Interviewer: What is the target, and where does the binder sit?

Designer: It is a plasmid pRiA4b ORF-3 family protein from Cyanobacteriota. The site is a largely hydrophobic helical surface, with charged strands and loops nearby.

Interviewer: The target sequence is: MSETNLPVIYQLKIVLVGISPMIWRRIKVSSDSTITDLHYIIQIVMGWKEEHLHQFLIHGVHYGISYPGTGGFIHNAHQVKLAQFSLREREKFSYEYDFYSNWKHQIRVEAILPNDNGLTLLVCTAGKGNCPPENCGGALGFIRLGQQHSRFKLASRVAEIILEEGIEKIANHIEELKELHYWATINDRTDCTKINHQLQQYATGDEAWKDCLNQTITIG

The starting design, a three-helix minibinder, is: RKSEAMDYLMKILKSLKRQIKEMGKDDDDDDDEDEKQEERKKEADDHDDKKLEKVIKKLDKVLEKE

This is the structural model for those sequences.
């Protein structure tokens, strides 16, 4: 049985579970990609630093770090190609990152597309919502944090900076303005330009994508 | 520094103005099965949105003098 004779492109929708309005990303990825590749791809599209353990649950089987003392069988599963699961359209599987925060993701196979040229494709094509700060306490922590940043509170703080402290001092507030911008745009459609730059770095073996993640301002 | 800070300020205001214009409009007809959960995002924020509009108008007047 030849696993490489008919590579396909999976269009996947990755949704953070338990957050409303929905935070999601849509990617196209080659079926030749591994589960380990998918882990790093998810970290890139979520803007997270890959500092915690993870696991996938696919067809009832866990792929990831096992408990101490259960052996190292899971490490080999991380190199399993997506093609080996024979995924079908509309099928769902899950990914969990950071077992303390429990960032649960539902991943749905939206489409299976031909790969006529056989090239590896890796691209984020759409998304909505700014991804939560990695260390904010999971979905519940993020929801509580968002309740503190209503549109009126954001506008009021901007007005205070401009009208009371003075626009000539605006440079003193740049880090706060970044935070205000994050919350002001919290439900916006995702601009995939930076994400796709990082995905290309990953795909070509250029580890600079790790540095770009560290440079992302994560509001906590 | 000042240029970068002003860029963020203008992006914040642009986003807030866009959200004010979208208040009370009918739902978009994006037929994604996941989009059903977003129809609940229209909460009863009328009081805060009116205050928001006043704040934005005041800010626009100040920034025009720049």
């Amino acid at each position: 049985m030849s696993e490489t004779n008919l590579p396909v492109i999976y269009q996947l929708k990755i949704v953070l579970v338990g957050i409303s309005p929905m935070i999601w990303r849509r990617i196209k990825v080659s079926s030749d990609s591994t589960i380990t590749d998918l882990h790093y791809i998810i970290q890139i599209v979520m803007g997270w630093k890959e500092e915690h353990l993870h696991q996938f649950l696919i067809h009832g089987v866990h792929y990831g770090i096992s408990y101490p003392g259960t052996g190292g069988f899971i490490h080999n599963a991380h190199q399993v190609k997506l093609a080996q699961f024979s995924l079908r359209e509309r099928e769902k599987f899950s990914y969990e990152y950071d077992f303390y925060s429990n960032w649960k993701h539902q991943i749905r196979v939206e489409a299976i597309l031909p790969n006529d040229n056989g090239l590896t494709l890796l691209v984020c094509t759409a998304g909505k919502g700014n991804c939560p700060p990695e260390n904010c306490g999971g979905a519940l922590g993020f929801i509580r944090l968002g309740q503190q940043h209503s549109r009126f509170k954001l506008a009021s703080r901007v007005a205070e900076i401009i009208l009371e402290e003075g626009i000539e001092k605006i440079a003193n507030h740049i880090e706060e303005l970044k935070e205000l911008h994050y919350w002001a745009t919290i439900n916006d459609r995702t601009d995939c330009t930076k994400i796709n730059h990082q995905l290309q770095q990953y795909a070509t073996g250029d580890e600079a994508w790790k540095d770009c993640l560290n440079q992302t301002i994560t509001i906590g | 520094r000042k240029s970068e800070a002003m860029d963020y300020l203008m992006k914040i205001l642009k986003s807030l103005k866009r959200q004010i214009k979208e208040m009370g409009k009918d739902d978009d007809d994006d037929d994604d099965e996941d989009e059903k959960q977003e129809e609940r995002k229209k909460e009863a924020d009328d009081h805060d949105d009116k205050k928001l509009e006043k704040v934005i108008k005041k800010l626009d007047k100040v920034l025009e003098k720049e």

How should I read the outcomes?

Designer: Structures and outcomes alike are computed, with no laboratory measurement behind them.

Interviewer: Assume the binder gets D34E and V62L. Is binding predicted to drop?

Designer: No, it's predicted to stay level. In helix 3, L62 keeps valine's contact with target L163 and adds I162. In helix 2, E34 loses the salt bridge to target R108 and only grazes M22. Gains and losses may cancel, and the starting design stays.

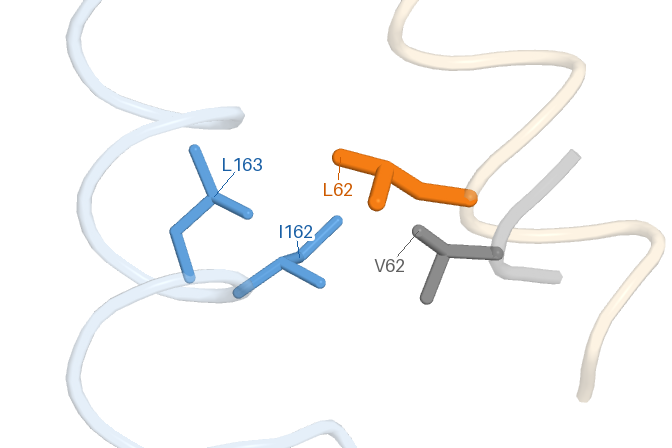
V62L beside target I162 and L163, with the old side chain gray, the new one orange and target residues blue. Only one of the repeated predictions is pictured each time, with dashes for its possible hydrogen bonds; a bond that most other predictions lack is treated as absent in the text.

Interviewer: Is the predicted effect of K2S with V62I positive, negative, or null?

Designer: Null. S2, in helix 1, gives up lysine's contact with target I170. I62 is larger than valine but still reaches only target L163, so neither edit is kept.

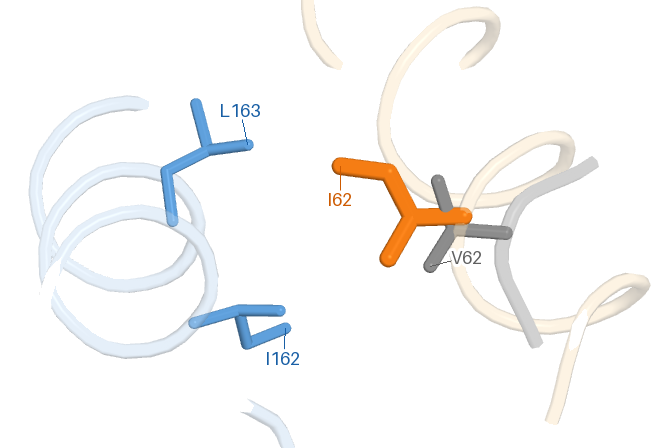
V62I with target I162 and L163.

Interviewer: What is the net effect of R1S, Q19Y, D45F and V62F?

Designer: A net gain in predicted binding, making this the best design so far. F62 spreads from target L163 onto I162 and I167, a hydrophobic patch that suits a broad ring. Y19 still rests against target R151 but loses glutamine's hydrogen bond to the A184 backbone. Position 1 only skims the target and position 45 makes no lasting contact, before or after. F62 is a plausible cause, though no mutant isolates it. All four edits carry forward.

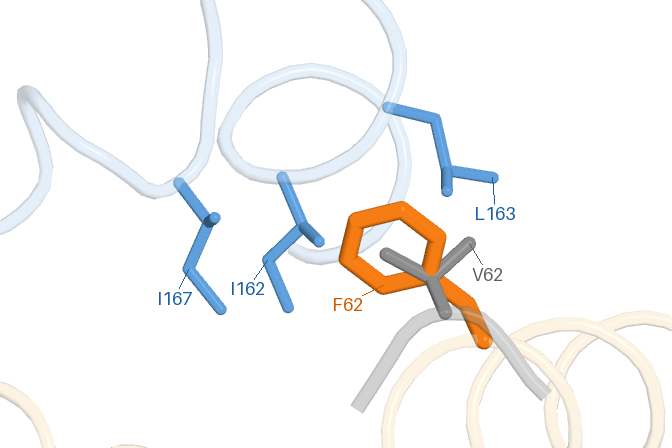
V62F with target I162, L163 and I167.

Interviewer: Suppose K11H and D30E come next. Is binding predicted to fall?

Designer: No, it's predicted to hold, and neither is kept. H11 lies against target H181 as lysine does. In the binder's acidic loop, E30 loses aspartate's salt bridge to target K13, which suggests that pairing is dispensable.

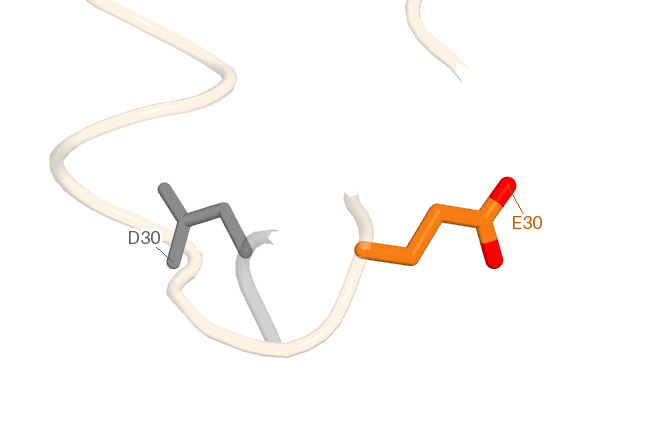
D30E, with the old binder overlaid on the new pose and no target residue close enough to draw.

Interviewer: Are E35S and D48E positive, negative, or null for predicted affinity?

Designer: Null. S35 loses only a faint touch on target M22. The longer E48 hydrogen-bonds to target S150 and settles against F152, which aspartate merely brushes. Those contacts bring no clear benefit, so both edits are dropped.

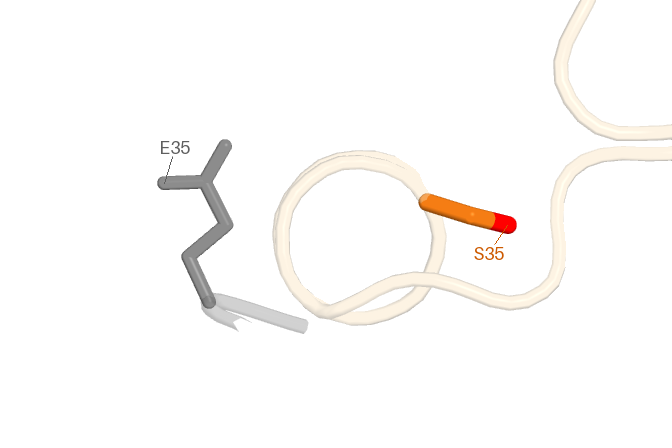
E35S, with the old binder overlaid on the new pose and no target residue within drawing range.

Interviewer: What net change comes from Y8P and R18K?

Designer: None in predicted binding, so neither is kept. Y8 lies against target K178 and H181, whereas P8 meets L177 and K178. K18 loses arginine's salt bridge to target D188. Proline usually strains a helix, and the contacts don't explain why it is tolerated here.

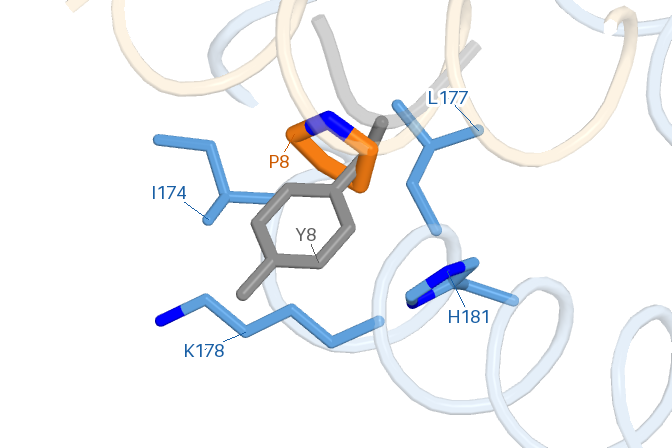
Y8P with target I174, L177, K178 and H181.

Interviewer: Assume D31S and E35R are introduced. Is binding predicted to weaken?

Designer: No, it's predicted to stay about the same. S31 gives up a salt bridge to target R108, and R35 loses the light touch on M22. Removing one negative charge and reversing another matters little, suggesting that these positions contribute little. The best design so far stands.

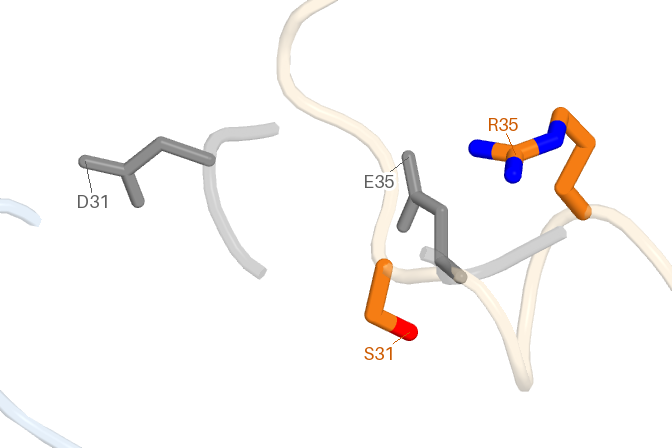
E35R and D31S, with the old binder overlaid on the new pose and no target residue near enough to show.

Interviewer: Is the effect of A5F, M6R, L52N and E66D positive, negative, or null?

Designer: Strongly negative for predicted affinity, and the binder shifts on the target. A5, in helix 1, nestles against target I170 and I174, while F5 meets A171 and I174. R6 loses methionine's contacts with target I167 and I170, N52 loses leucine's with R151, and D66 loses a slight touch on I167. Crowding at position 5 and the loss of hydrophobic side chains could both contribute. All are discarded.

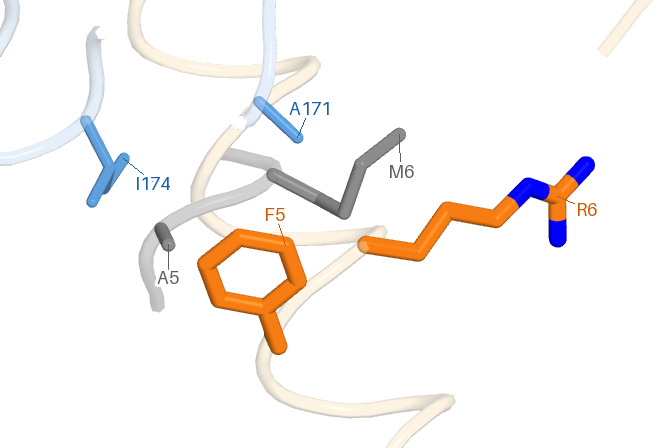
A5F and M6R near target A171 and I174, with the old binder overlaid on the new pose.

Interviewer: What is the net effect of K2R, E4R, D27E and L59F?

Designer: A net loss in predicted binding, so none is kept. L59, in helix 3, touches target V158, A159 and L163. F59 adds A155 and I162 but leaves L163, as does its binder neighbour K58. E27 loses a salt bridge to target K128, R2 gains a hydrogen bond to the I167 backbone, and position 4 stays against I174. The ring may fit less well than leucine, though the blame can't be separated.

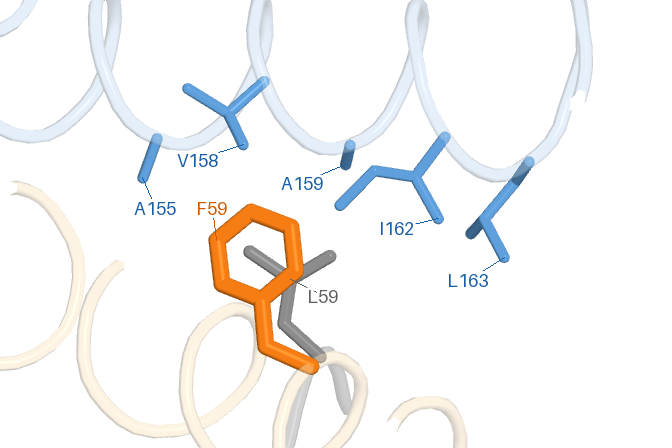
L59F with target A155, V158, A159, I162 and L163.

Interviewer: With A5L and K51F, is binding predicted to drop?

Designer: Yes, it's predicted to drop sharply, and both are rejected. F51, in helix 3, meets target F152 just as lysine does. L5 adds target A171 and L177 to alanine's contacts, but binder E4 comes off I174 and M6 comes off I170. My inference is that extra bulk at position 5 props the helix away from the surface.

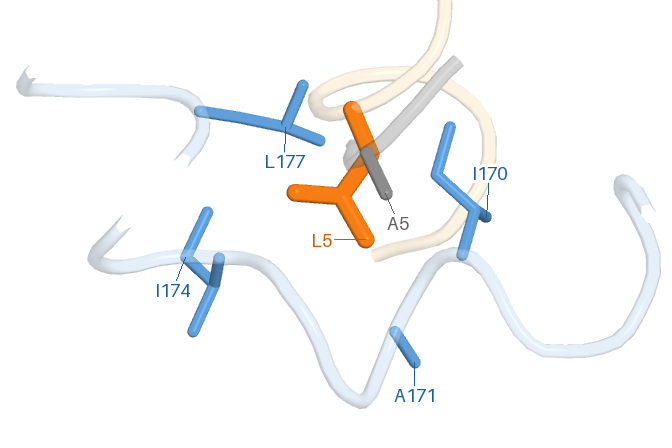
A5L with target I170, A171, I174 and L177.

Interviewer: Are Y8W and L9A positive, negative, or null?

Designer: Positive for predicted affinity, and both join the best design so far. W8 keeps tyrosine's partners, target K178 and H181, and offers them a larger ring. A9 only grazes target I162, I170 and L177, where leucine presses against the first two. Meanwhile binder I12 gains target V158, and K11 loosens from H181. A smaller residue at 9 may let helix 1 seat better, but either edit could be responsible.

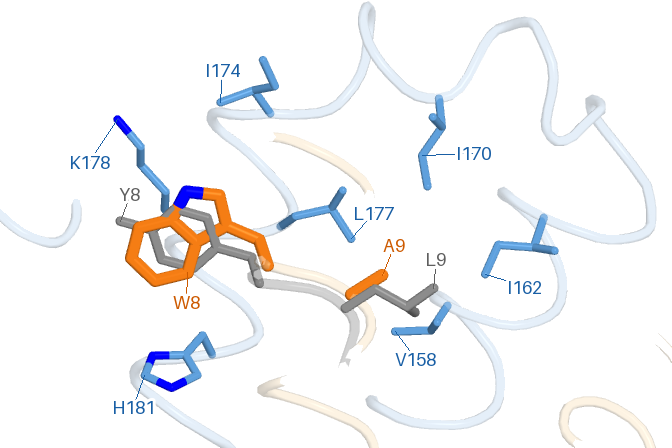
Y8W and L9A with target V158, I162, I170, I174, L177, K178 and H181.

Interviewer: What do D27I and K51A do on balance?

Designer: They have no net effect on predicted binding and aren't kept. In this design, position 27 has no stable partner as either residue. A51 still touches target F152, so lysine's length and charge appear unnecessary there.

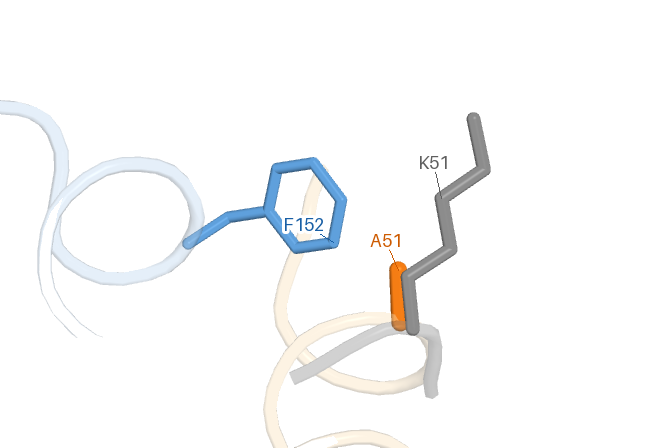
K51A with target F152.

Interviewer: Assume E35Y and L59W are made. Is binding predicted to drop?

Designer: Yes, it's predicted to drop, so both are set aside. E35 now hydrogen-bonds to target W24 and rests against it, and Y35 exchanges that for V15 and M22. W59 leaves target A159, I162 and L163 for A155 and V158, while binder K58 again loses L163. The echo of L59F suggests that rings sit poorly here, although the lost hydrogen bond may also count.

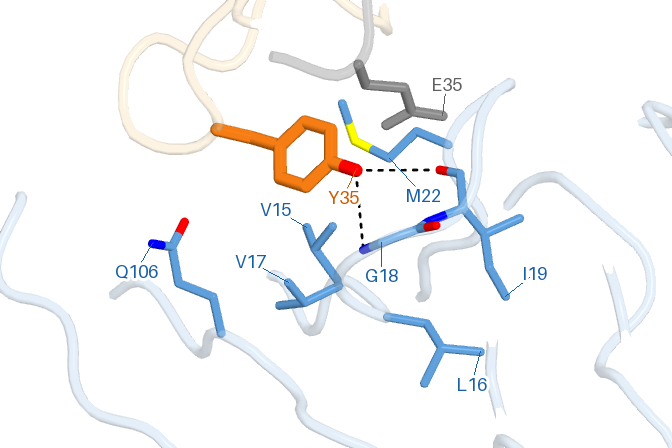
E35Y near target V15, G18, I19 and M22, with the old binder overlaid on the new pose.

Interviewer: Is the effect of Y19F, D28R, V55G and F62I positive, negative, or null?

Designer: Negative for predicted affinity, and none carries forward. I62 keeps target L163 but lets go of I162 and I167. G55 loses valine's contacts with target F152 and A155, and glycine may also loosen helix 3. R28 breaks a salt bridge to target R189, while F19 stays against R151 like tyrosine. Thinner packing along helix 3 is a reasonable explanation.

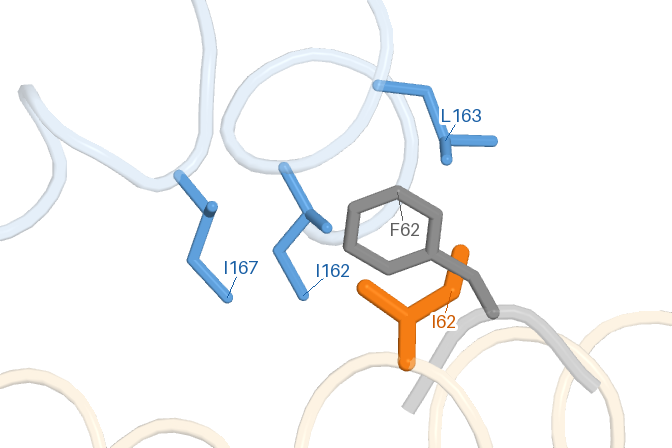
F62I with target I162, L163 and I167.

Interviewer: What is the net effect of A5Q, R18Q, E39H and L52F?

Designer: A large net loss in predicted binding, so all are dropped. The binder can't be placed reliably, which leaves its new contacts unknown. The edits replace A5 against target I170 and I174, L52 against R151, and the salt bridges from R18 to target D188 and E39 to target K128. Enlarging position 5 is again a suspect, without proof.

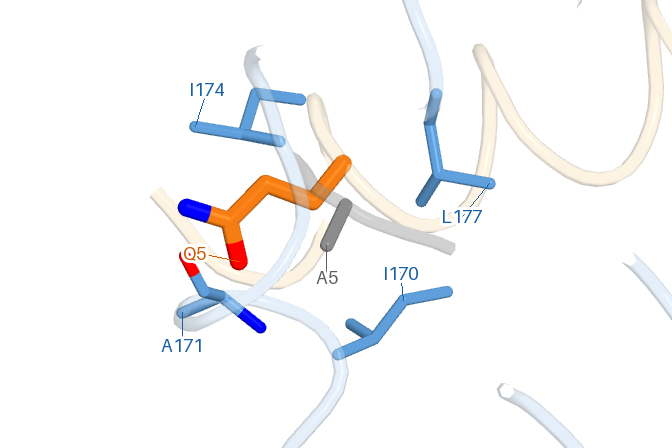
A5Q with target I170, A171, I174 and L177.

Interviewer: Suppose we take K11E, E38Y, V55I and L59Y. Is binding predicted to fall?

Designer: Yes, it's predicted to fall steeply, and none is kept. Y59 trades leucine's contacts with target A159, I162 and L163 for V158 alone. In helix 2, Y38 keeps target M22 but loses glutamate's contacts with S20 and P21, along with its hydrogen bonds to S20 and the M22 backbone. I55 adds target S156 to F152 and A155, and position 11 still just brushes H181. Positions 59 and 38 seem the likeliest causes.

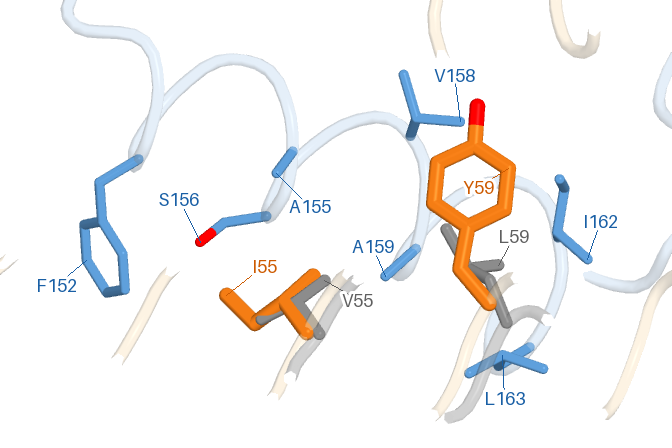
L59Y and V55I with target F152, A155, S156, V158, A159, I162 and L163.

Interviewer: Which design is best overall?

Designer: The one carrying R1S, Y8W, L9A, Q19Y, D45F and V62F. Its predicted binding is far better than the starting design's, and its interface is modelled with confidence.

Its sequence is: SKSEAMDWAMKILKSLKRYIKEMGKDDDDDDDEDEKQEERKKEAFDHDDKKLEKVIKKLDKFLEKE

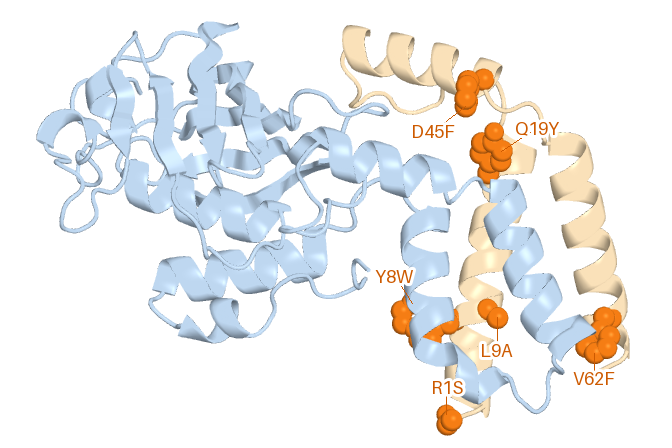
The whole final complex, with the target pale blue, the binder pale orange and side chains that differ from the start as orange spheres.

Interviewer: What does this target want from a binder?

Designer: The predictions favor a close hydrophobic fit from helices 1 and 3, with the caution that every mutant changes several residues. On helix 1, they favor a small A5 against target I170 and I174, M6 against I167 and I170, and the large W8 paired with the small A9. Binder I12 and L16 extend that surface, though neither is varied.

On helix 3, they favor aliphatic L52 against target R151, V55 against F152 and A155, and L59 against A159, I162 and L163, with aromatic F62 spanning I162, L163 and I167. Binder E38, with its hydrogen bonds to the target's S20 to M22 loop, may be worth preserving, while several peripheral salt bridges look expendable.

The main things to avoid are larger side chains at binder position 5 and aromatic rings at 59, since every mutant with either is predicted to bind less well.